The residue to know first on this target is an arginine, the first of two that sit side by side between a pair of cysteines in an exposed loop. The target is an antitermination protein from Aeromonas, and the binder is an antibody Fv, one heavy and one light variable domain. The structures and binding effects described here are all computed; none has been measured.

Target: MALKALAALAVQHFCRTVDTPGAACHPQFCRGRGVIRDLELSRLHGKVIDKTCRRCNGTGLRPIPGIQIRRAIEPLLGTLTRGEWERQWYPLYQAVLAWCHVQESEVEAFYKRVTAA
Starting binder, heavy then light chain: VH: QVQLKESGPGLVAPSQSLSITCTVSGLSLTNSNLNWVRQPPGKGLEWLGMIPNGGDKYYNSTLKSRLSISKDNSKSQIFLKMNSLQTIDDARYYCVRQHQGDHYFDYWGQGTLVTVSA VL: QAVVTQESALTTSPGETVTLTCRSSTGADAGGPYVNWVQEKPDHLFTGLIGATSNRVPGVPARFSGSLIGDKAALTITGAQTEDEAIYFCALEGPDYDVFGGGTKLTVL

Backbone model:
Amino acid sequence: MALKALAALAVQHFCRTVDTPGAACHPQFCRGRGVIRDLELSRLHGKVIDKTCRRCNGTGLRPIPGIQIRRAIEPLLGTLTRGEWERQWYPLYQAVLAWCHVQESEVEAFYKRVTAA
Amino acid sequence: QVQLKESGPGLVAPSQSLSITCTVSGLSLTNSNLNWVRQPPGKGLEWLGMIPNGGDKYYNSTLKSRLSISKDNSKSQIFLKMNSLQTIDDARYYCVRQHQGDHYFDYWGQGTLVTVSA
Amino acid sequence: QAVVTQESALTTSPGETVTLTCRSSTGADAGGPYVNWVQEKPDHLFTGLIGATSNRVPGVPARFSGSLIGDKAALTITGAQTEDEAIYFCALEGPDYDVFGGGTKLTVL
């Protein structure tokens, strides 16, 4: 029950795009672009050089607060200790999210190969 | 138990380099953004830089030319190197975890005192 | 780089509500959703309180809350206790920097 709820949340969060209301990384950071300008390197090299946005880690999406995820599953599990949350449940959520990204990448590579010919 | 422990040289001669190691236990580096922060004697906090779980490192722009941050996930260690130390670099240096999802600076090391003296 | 301003000192009494503020030289954006709060006790004992303006660190007492008030971030202690006597720093999280305020020394008499 709790594992299924956690996985469903991860899939739901994976399905967000920069066009999902409220999902794009904040304008103060990368505004959904996933990168910011490295002003010093760009000036030094005379061309646009970007670096990965530290807020969204390149996704272009606002991070989901861990407390939001924890509040969604605690009714099913009972109150979690900080250790249980940090060592078991939050890493499991992240693993499901990472798995979704791998599946997407494999599908995109296949689609590109099939449609190029 | 989560613990961050800084290990540094204590005393450094002017113009020399500083190397500090932060050893992390009780949490995974994969869900952590690790920061270096210093506090000069009798003064407030100054952010030095950070190394995120993945992606590019970030440095305090005024110190960037003298700073290098790295990590070794297999040893659960984060490293700070600072070149060309002067007496203005006297401070207690802290390793700080920022939670990746919730952004708070929740775990702090006890800090290591660095004194630049001839 | 932004300058972050905090009250230098505040005094309160046990049971009272006190609000500490954090303002950036760049205005409301600097006081926006990405302010962190940290407590310093003797000797150099630092403890995180709040991230992203209002996300309380697990284990931090509920009397601590973070919010936005106008163009400032605020840390409110509802029903202050004597052990809350400490120095409180806010940190503004920007796209490629973090900047700490000068700290507020809270005295609880």
């Amino acid at each position: 029950m709790a594992l299924k709820a956690l996985a469903a949340l991860a899939v739901q969060h994976f399905c967000r795009t920069v066009d999902t209301p409220g999902a794009a990384c904040h304008p103060q950071f990368c505004r959904g672009r996933g990168v910011i300008r490295d002003l010093e390197l760009s000036r030094l090299h005379g061309k646009v050089i970007d670096k990965t946005c530290r807020r969204c880690n390149g996704t272009g999406l606002r991070p989901i607060p861990g407390i939001q995820i924890r509040r969604a599953i605690e009714p099913l599990l009972g109150t979690l200790t900080r250790g249980e949350w940090e060592r078991q449940w939050y890493p499991l959520y992240q693993a499901v999210l990472a798995w979704c990204h791998v599946q997407e990448s494999e599908v995109e590579a296949f689609y590109k190969r099939v449609t190029a010919a | 138990q989560v613990q961050l422990k800084e290990s540094g040289p204590g005393l450094v001669a002017p113009s020399q380099s500083l190397s500090i190691t932060c050893t992390v236990s009780g949490l995974s580096l994969t869900n952590s953004n690790l920061n270096w922060v210093r506090q000069p004697p009798g003064k407030g906090l100054e952010w030095l830089g950070m190394i995120p779980n993945g992606g590019d490192k970030y440095y305090n722009s005024t110190l960037k030319s003298r700073l290098s941050i790295s990590k070794d996930n297999s040893k659960s260690q984060i490293f700070l190197k600072m070149n060309s130390l002067q007496t203005i670099d006297d401070a207690r240096y802290y390793c700080v975890r920022q939670h990746q999802g919730d952004h708070y600076f929740d775990y702090w090391g006890q800090g290591t005192l660095v004194t630049v003296s001839a | 780089q932004a300058v972050v301003t905090q009250e230098s000192a505040l005094t309160t009494s046990p049971g009272e509500t006190v609000t500490l503020t954090c303002r950036s030289s760049t205005g409301a954006d600097a006081g926006g959703p990405y302010v962190n709060w940290v407590q310093e006790k003797p000797d150099h004992l630092f403890t995180g309180l709040i991230g992203a303006t209002s996300n309380r660190v697990p284990g931090v007492p509920a009397r601590f809350s973070g919010s936005l008030i106008g163009d400032k971030a605020a840390l409110t202690i509802t029903g202050a206790q004597t052990e809350d006597e400490a120095i409180y720093f806010c940190a503004l999280e920007g796209p490629d920097y973090d900047v700490f305020g000068g700290g507020t020394k809270l005295t609880v008499l």

Numbering runs sequentially along each chain shown, so it will not match antibody schemes. H: and L: mark the binder's heavy and light chains; residues without a prefix belong to the target.

That first arginine is Arg54. In the starting model L:Asp98 forms a salt bridge with it, H:Met50 and H:Tyr58 pack on it, and the backbones of L:Gly94, L:Pro95 and L:Tyr97 hydrogen-bond to it. Its neighbor Arg55 pairs with L:Glu93 and lies against L:Tyr34. Further along, H:Asp56 holds Lys51 and Thr52, while H:Asp106 and H:Tyr107 meet Arg82 on a helix. The starting binder is the first working design.

L:p.Tyr34Gln + L:p.Asp98Trp renders the binder far less sticky toward the target, by prediction. In the working design L:Tyr34, in CDR-L1, packs on His26, Phe29 and Arg55, and L:Asp98, in CDR-L3, pairs with Arg54. With both replaced, the model finds no reliable placement, so there are no new contacts to read. Tryptophan cannot supply the negative charge that faced Arg54, which may be part of the problem. The working design stays as it was.

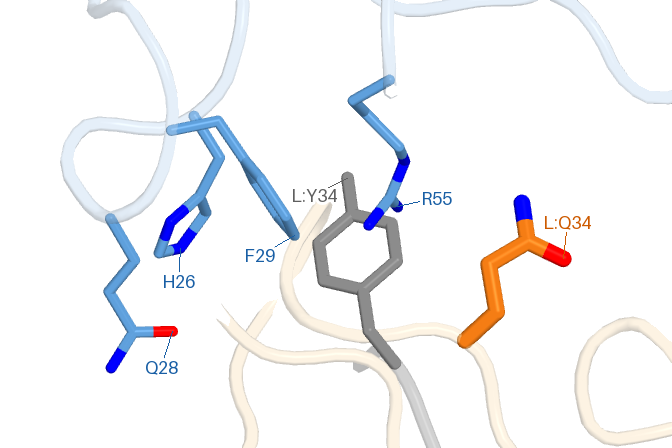
L:p.Tyr34Gln beside target residues His26, Gln28, Phe29 and Arg55, with the old side chain in gray, the new one in orange and the target's residues in blue. Only one of the repeated predictions is pictured each time, with dashes for its possible hydrogen bonds; the text counts only contacts that most of the models share.

Let's talk about L:p.Glu93Gln + L:p.Asp96Tyr, both in CDR-L3. Together they are predicted to help binding to the target. L:Glu93 packs on Phe29 and bridges to Arg55; L:Gln93 keeps the packing but has only a hydrogen bond to Arg55. L:Asp96 hardly meets the target, whereas L:Tyr96 packs on Ile36 and Leu39 and hydrogen-bonds to the backbone of Arg37. The new aromatic surface may outweigh the lost charge, though the pair does not separate the two effects. Some heavy-chain contacts with Arg82 disappear as well. This pair enters the working design.

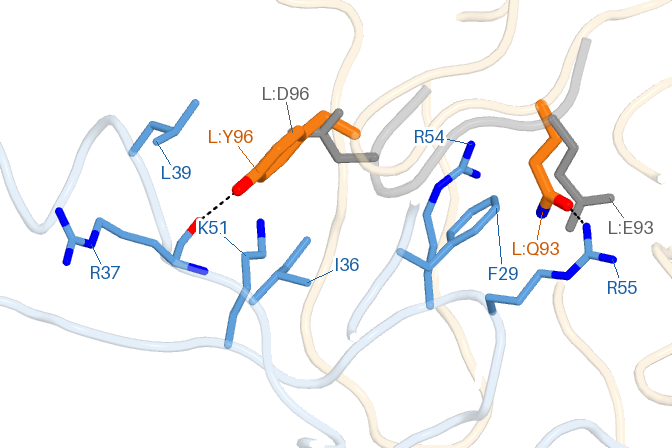
L:p.Glu93Gln and L:p.Asp96Tyr near target residues Phe29, Ile36, Arg37, Leu39, Lys51, Arg54 and Arg55.

The L:p.Pro95Val variant's engagement with the target likely fades. L:Pro95 sits in CDR-L3 against Phe29, and its backbone hydrogen-bonds to Arg54. Valine keeps the backbone bond but packs on Ile36 instead of Phe29. Contacts with Arg82 return on the heavy chain, yet the prediction still falls, perhaps because the contact with aromatic Phe29 is worth more. Proline stays.

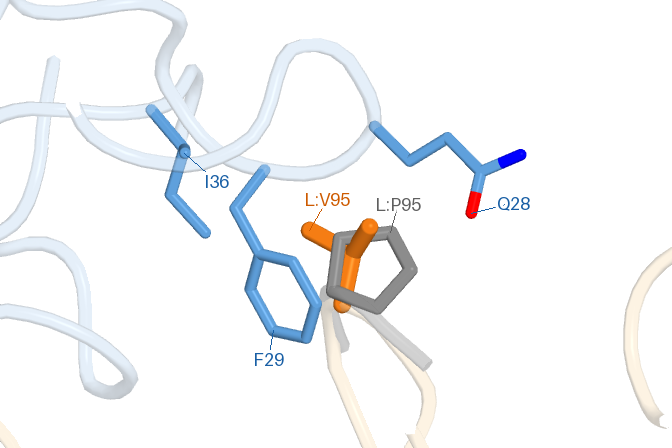
L:p.Pro95Val near target residues Gln28, Phe29 and Ile36.

Carrying H:p.Asn33Tyr + L:p.Gln93Glu + L:p.Tyr96Ser, the binder is probably a much weaker one than the working design. H:Asn33, in CDR-H1, only grazes Arg54 and Asn57; L:Gln93 holds Phe29 and Arg55; L:Tyr96 covers Ile36 and Leu39. The triple variant has no dependable modelled pose. Serine is too small to replace the tyrosine's packing, which may contribute, but three changes at once leave the cause open. None is kept.

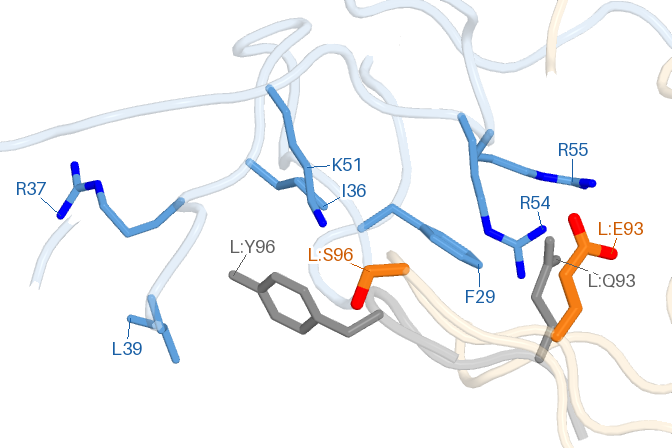
L:p.Tyr96Ser and L:p.Gln93Glu near target residues Phe29, Ile36, Arg37, Leu39, Lys51, Arg54 and Arg55.

H:p.Asn33Tyr / the target: unfavorable, by prediction. This is the CDR-H1 replacement on its own. Where asparagine made only glancing contact, tyrosine hydrogen-bonds to the backbone of Arg54, and salt bridges appear from H:Arg97 to Glu86 and from H:Asp106 to Arg82. The contacts therefore do not explain the drop; the larger side chain may simply fit poorly here. Asparagine stays in the working design.

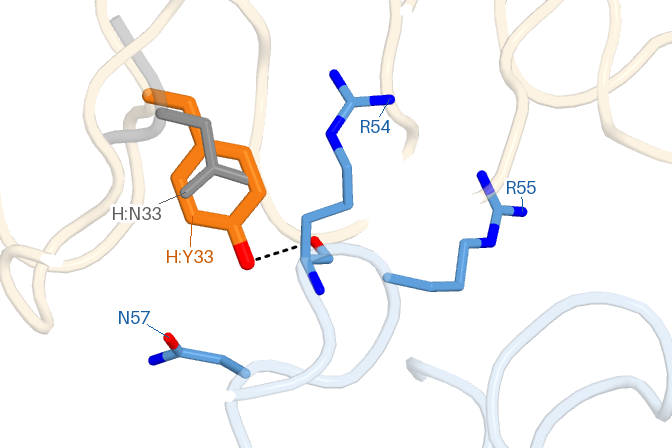
H:p.Asn33Tyr near target residues Arg54, Arg55 and Asn57.

For binding to the target, H:p.Asn33Tyr + L:p.Asp98Trp is predicted to be strongly detrimental. L:Asp98 bridges to Arg54 in the working design, while H:Asn33 lies lightly beside the same loop. The model cannot settle the double variant on the target. Both replacements put a bulky aromatic near Arg54, and one also removes a negative charge, a plausible reason for the larger loss. The working design is unchanged.

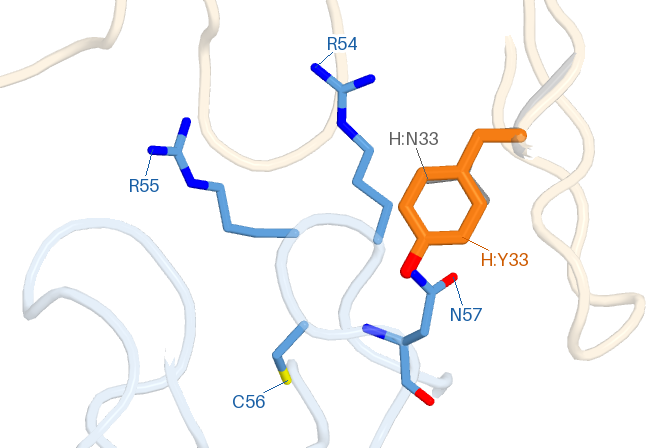
H:p.Asn33Tyr laid onto the earlier design's pose, near target residues Arg54, Arg55, Cys56 and Asn57.

H:p.Asn53Leu + H:p.Tyr58Arg + L:p.Tyr34Gln renders the binder far less sticky toward the target, according to the model. In CDR-H2, H:Asn53 packs on Asn57 and H:Tyr58 covers Ile36, Lys51 and Arg54; in CDR-L1, L:Tyr34 covers His26, Gln28 and Phe29. The variant's pose is too uncertain to interpret. An arginine at H:58 would bring positive charge toward Lys51 and Arg54, which probably repel it, but the three effects cannot be split. All three are dropped.

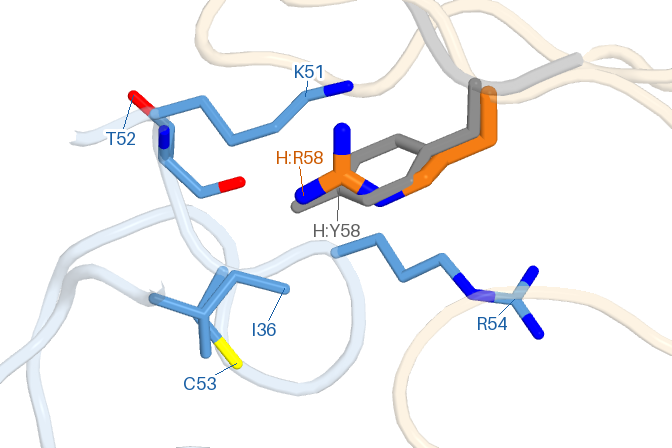
H:p.Tyr58Arg laid onto the earlier design's pose, near target residues Ile36, Lys51, Thr52, Cys53 and Arg54.

Let's talk about L:p.Tyr34Phe. It is predicted to help binding to the target. The ring still packs on His26, Gln28 and Phe29, and now on Arg55 too. Nearby, the backbone of L:Gly31 gains a hydrogen bond to Gln28, while H:Asn53 loses one to Asn57. The tyrosine's hydroxyl made no recorded bond to the target, so a less polar ring probably suits this pocket better. Phenylalanine joins the working design.

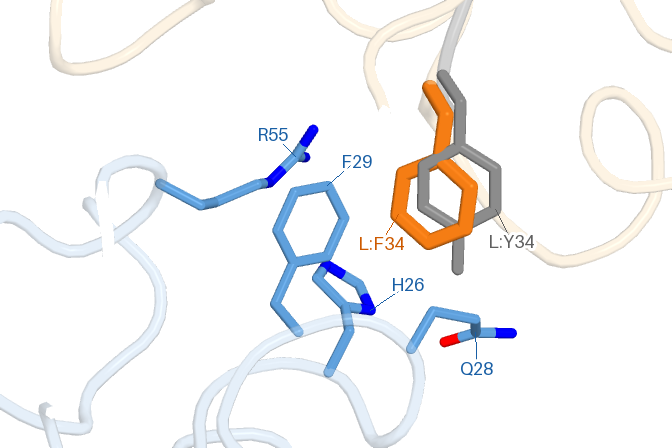
L:p.Tyr34Phe near target residues His26, Gln28, Phe29 and Arg55.

The H:p.Gly101Leu + L:p.Asp98Asn variant's engagement with the target likely fades, and by a wide margin. H:Gly101, in CDR-H3, lies lightly along Pro63, Ile64 and Pro65, and L:Asp98 pairs with Arg54. No trustworthy complex is predicted for the variant. A leucine side chain may crowd a spot where glycine has none, though the loss of charge at L:98 could matter as well. Neither is carried forward.

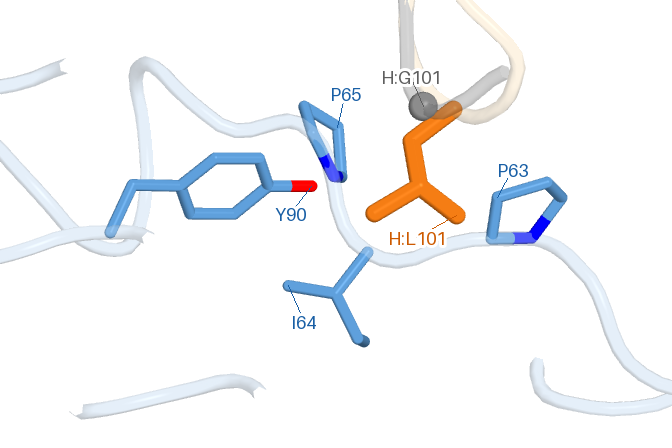
H:p.Gly101Leu laid onto the earlier design's pose, near target residues Pro63, Ile64, Pro65 and Tyr90.

Carrying L:p.Gln93Glu + L:p.Tyr96Ser, the binder is probably no different from the working design. L:Glu93 still packs on Phe29 and now bridges to both Arg54 and Arg55. L:Ser96 only grazes Arg54, giving up the tyrosine's packing on Ile36, Arg37 and Leu39 and its bond to the backbone of Arg37. Added charge pairing may make up for lost packing. The working design keeps glutamine and tyrosine.

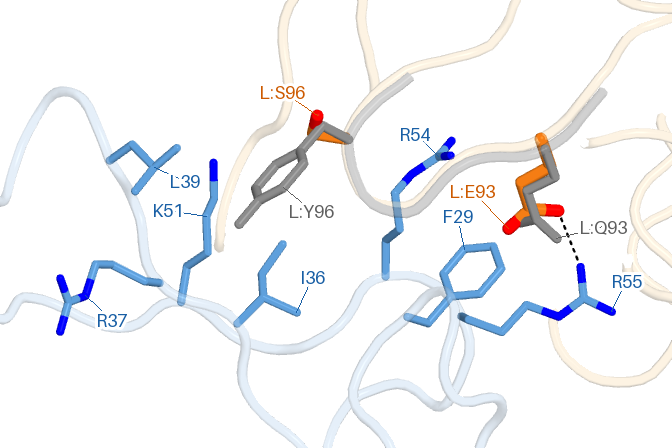
L:p.Gln93Glu and L:p.Tyr96Ser near target residues Phe29, Ile36, Arg37, Leu39, Lys51, Arg54 and Arg55.

H:p.Gln98Phe + H:p.Gln100Val + L:p.Pro33Gly / the target: strongly unfavorable, by prediction. In CDR-H3, H:Gln98 has no steady contact with the target and H:Gln100 only skims Asn57 and Pro63. L:Pro33, in CDR-L1, packs on His26, and its backbone hydrogen-bonds to Arg55. The model offers no firm pose to compare. Glycine lacks the side chain that covered His26, one possible factor among three. The working design stands.

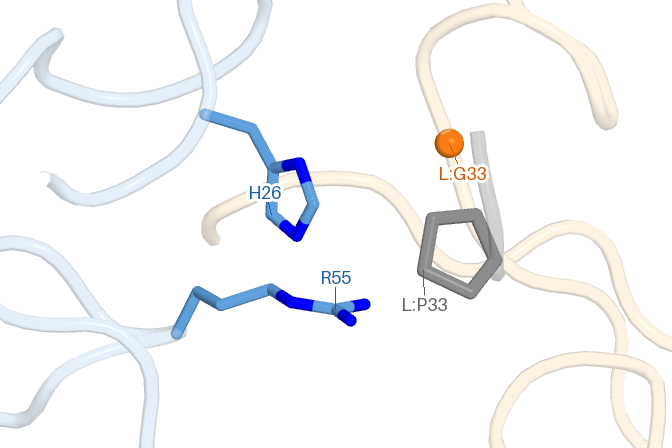
L:p.Pro33Gly laid onto the earlier design's pose, near target residues His26 and Arg55.

For binding to the target, H:p.Asn53His + H:p.Tyr107Trp is predicted to be neutral. H:His53 brushes Asn57 much as asparagine did. H:Trp107, in CDR-H3, merely skims Arg82, where tyrosine packed and hydrogen-bonded. The contacts alone would suggest a loss that the prediction does not show; perhaps neither position contributes much in this setting. The working design keeps its original pair.

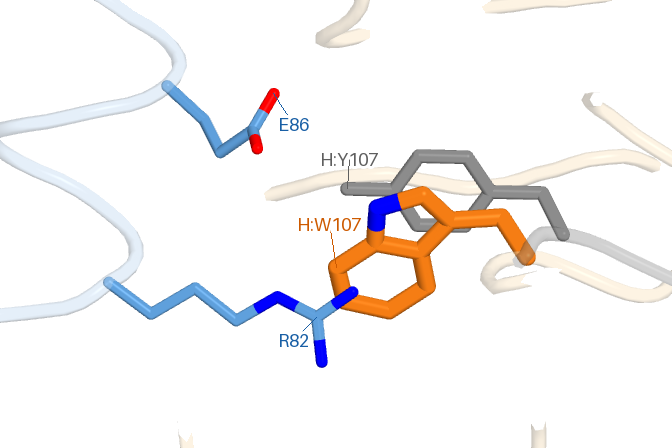
H:p.Tyr107Trp near target residues Arg82 and Glu86.

H:p.Asn53Gln renders the binder no more or less sticky toward the target, by prediction. The longer glutamine packs on Asn57, which asparagine only grazes, and H:Gln100 gains a hydrogen bond to the same residue. Meanwhile L:Tyr96 loses its packing on Arg37. Swapping one neutral polar side chain for another probably changes little here. Asparagine remains.

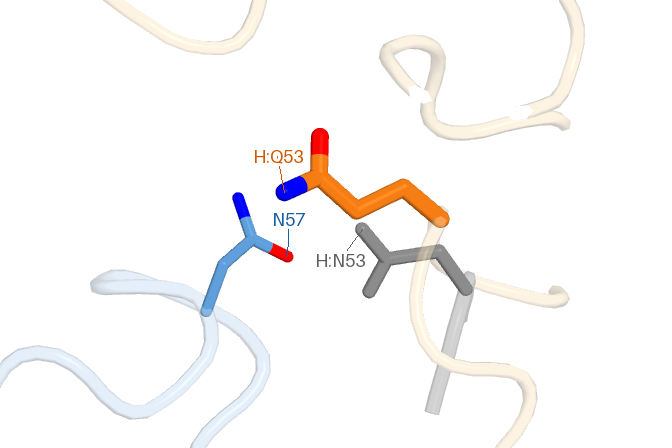
H:p.Asn53Gln near target residue Asn57.

Let's talk about H:p.Tyr107Phe. It isn't expected to change binding to the target. Tyrosine packs on Arg82 and hydrogen-bonds to it; phenylalanine gives up that bond but packs on both Arg82 and Glu86. The wider packing may balance the missing polar contact. The working design keeps tyrosine.

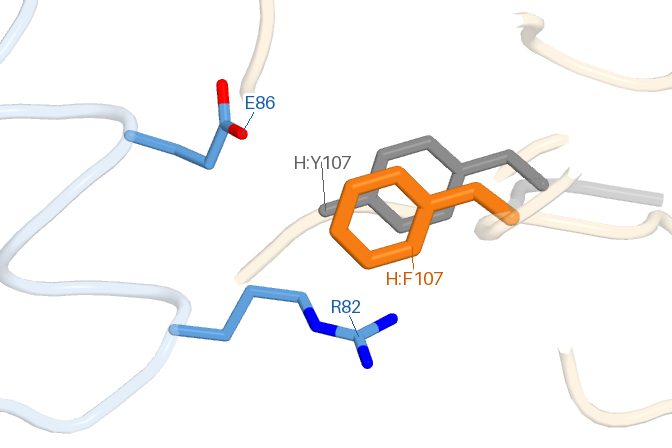
H:p.Tyr107Phe near target residues Arg82 and Glu86.

The H:p.His99Asp + H:p.Tyr107Arg + L:p.Gln93Glu variant's engagement with the target likely intensifies. H:His99, in CDR-H3, barely reaches Tyr90, and H:Asp99 makes no steady contact. H:Arg107 still packs on Arg82, despite the like charge, and forms a salt bridge with Glu86. L:Glu93 keeps Phe29 and replaces a hydrogen bond to Arg55 with a salt bridge. The two new charge pairs plausibly help, but the three replacements were not separated. All three enter the working design.

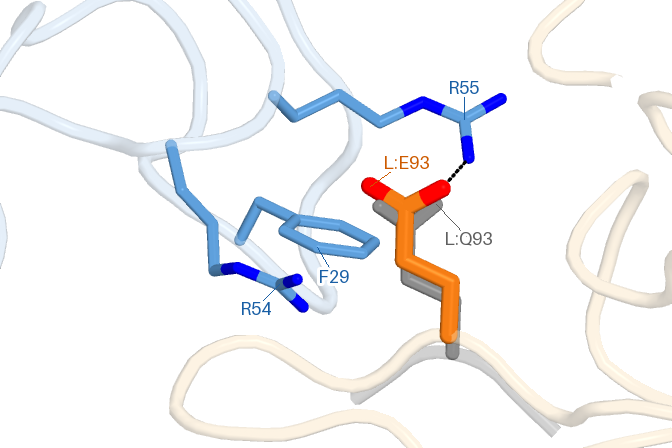
L:p.Gln93Glu near target residues Phe29, Arg54 and Arg55.

Carrying H:p.Gly101Lys + L:p.Gly32Phe, the binder is probably a much weaker one than the working design. H:Gly101 lies lightly over the stretch from Pro63 to Gly66, and L:Gly32, in CDR-L1, just touches Gln28. The variant yields no credible predicted pose. Both replacements add large side chains where glycine had none, so crowding is a reasonable suspicion. Both glycines stay.

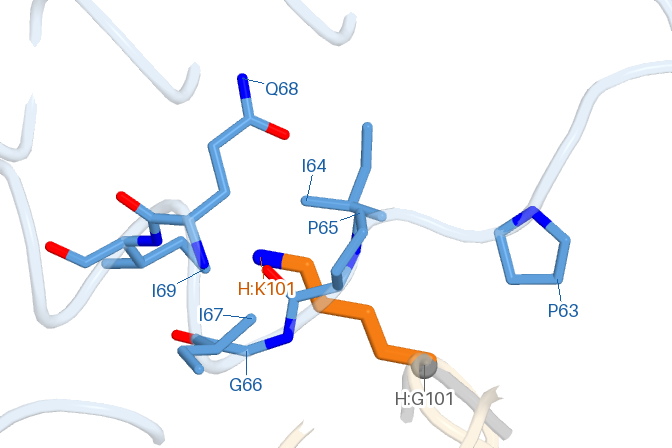
H:p.Gly101Lys laid onto the earlier design's pose, near target residues Pro63, Ile64, Pro65, Gly66, Ile67, Gln68 and Ile69.

L:p.Asp98Asn / the target: unfavorable, by prediction. Here the replacement stands alone. Asparagine still hydrogen-bonds to Arg54, but the salt bridge is gone. H:Tyr58 gains a bond to the backbone of Arg54, and H:Asp56 stops packing on Thr52. Losing the negative charge opposite an arginine is the likeliest reason. Aspartate stays.

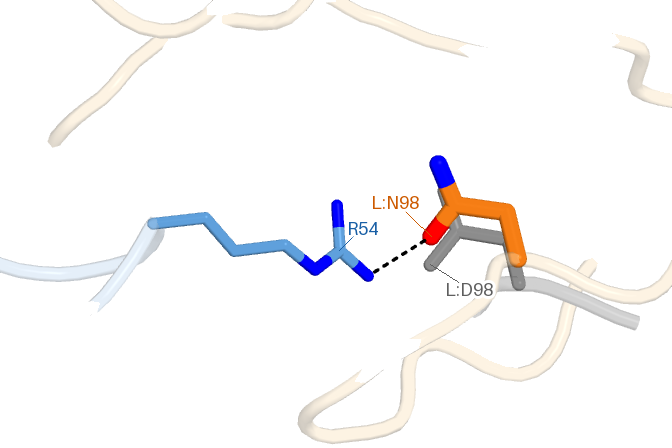
L:p.Asp98Asn near target residue Arg54.

The best design overall is therefore the one carrying H:p.His99Asp, H:p.Tyr107Arg, L:p.Tyr34Phe and L:p.Asp96Tyr relative to the start, with L:93 back to its original glutamate. It is predicted to bind far better than the starting binder.

Final binder, heavy then light chain: VH: QVQLKESGPGLVAPSQSLSITCTVSGLSLTNSNLNWVRQPPGKGLEWLGMIPNGGDKYYNSTLKSRLSISKDNSKSQIFLKMNSLQTIDDARYYCVRQDQGDHYFDRWGQGTLVTVSA VL: QAVVTQESALTTSPGETVTLTCRSSTGADAGGPFVNWVQEKPDHLFTGLIGATSNRVPGVPARFSGSLIGDKAALTITGAQTEDEAIYFCALEGPYYDVFGGGTKLTVL

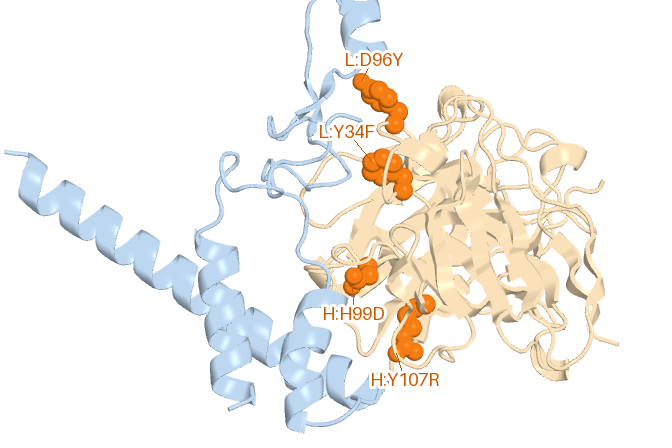
The whole final complex, with the target in pale blue, the binder in pale orange and the side chains that differ from the start as orange spheres.

What this target wants, as far as the predictions go, is negative charge and aromatic surface placed around a strongly basic loop. They favor aspartate at L:98 facing Arg54: asparagine alone does worse, and tryptophan appears only in combinations that fail. At L:34 they favor an aromatic ring, phenylalanine over tyrosine, against His26, Phe29 and Arg55; glutamine there was tried only alongside other changes, and fared badly. Proline at L:95 is preferred to valine. Glutamate at L:93 suits Arg55, but glutamine also appears in an improved design, so the preference is tentative. Tyrosine at L:96 covers Ile36 and Leu39 well, yet serine paired with glutamate at L:93 came out level. At H:107, tyrosine and phenylalanine look interchangeable, and arginine, able to reach Glu86, belongs to the best combination without having been tested alone. H:53 tolerates glutamine. H:Asp56, H:Lys64, H:Asp102 and H:Asp106 were never varied, and their modelled contacts with Lys51 and Thr52, Glu40, Gly66 and Ile67, and Arg82 are good reasons to keep them. The predictions advise against tyrosine at H:33 and, less certainly, against side chains at H:Gly101 or L:Gly32, or added positive charge at H:58 near Lys51 and Arg54.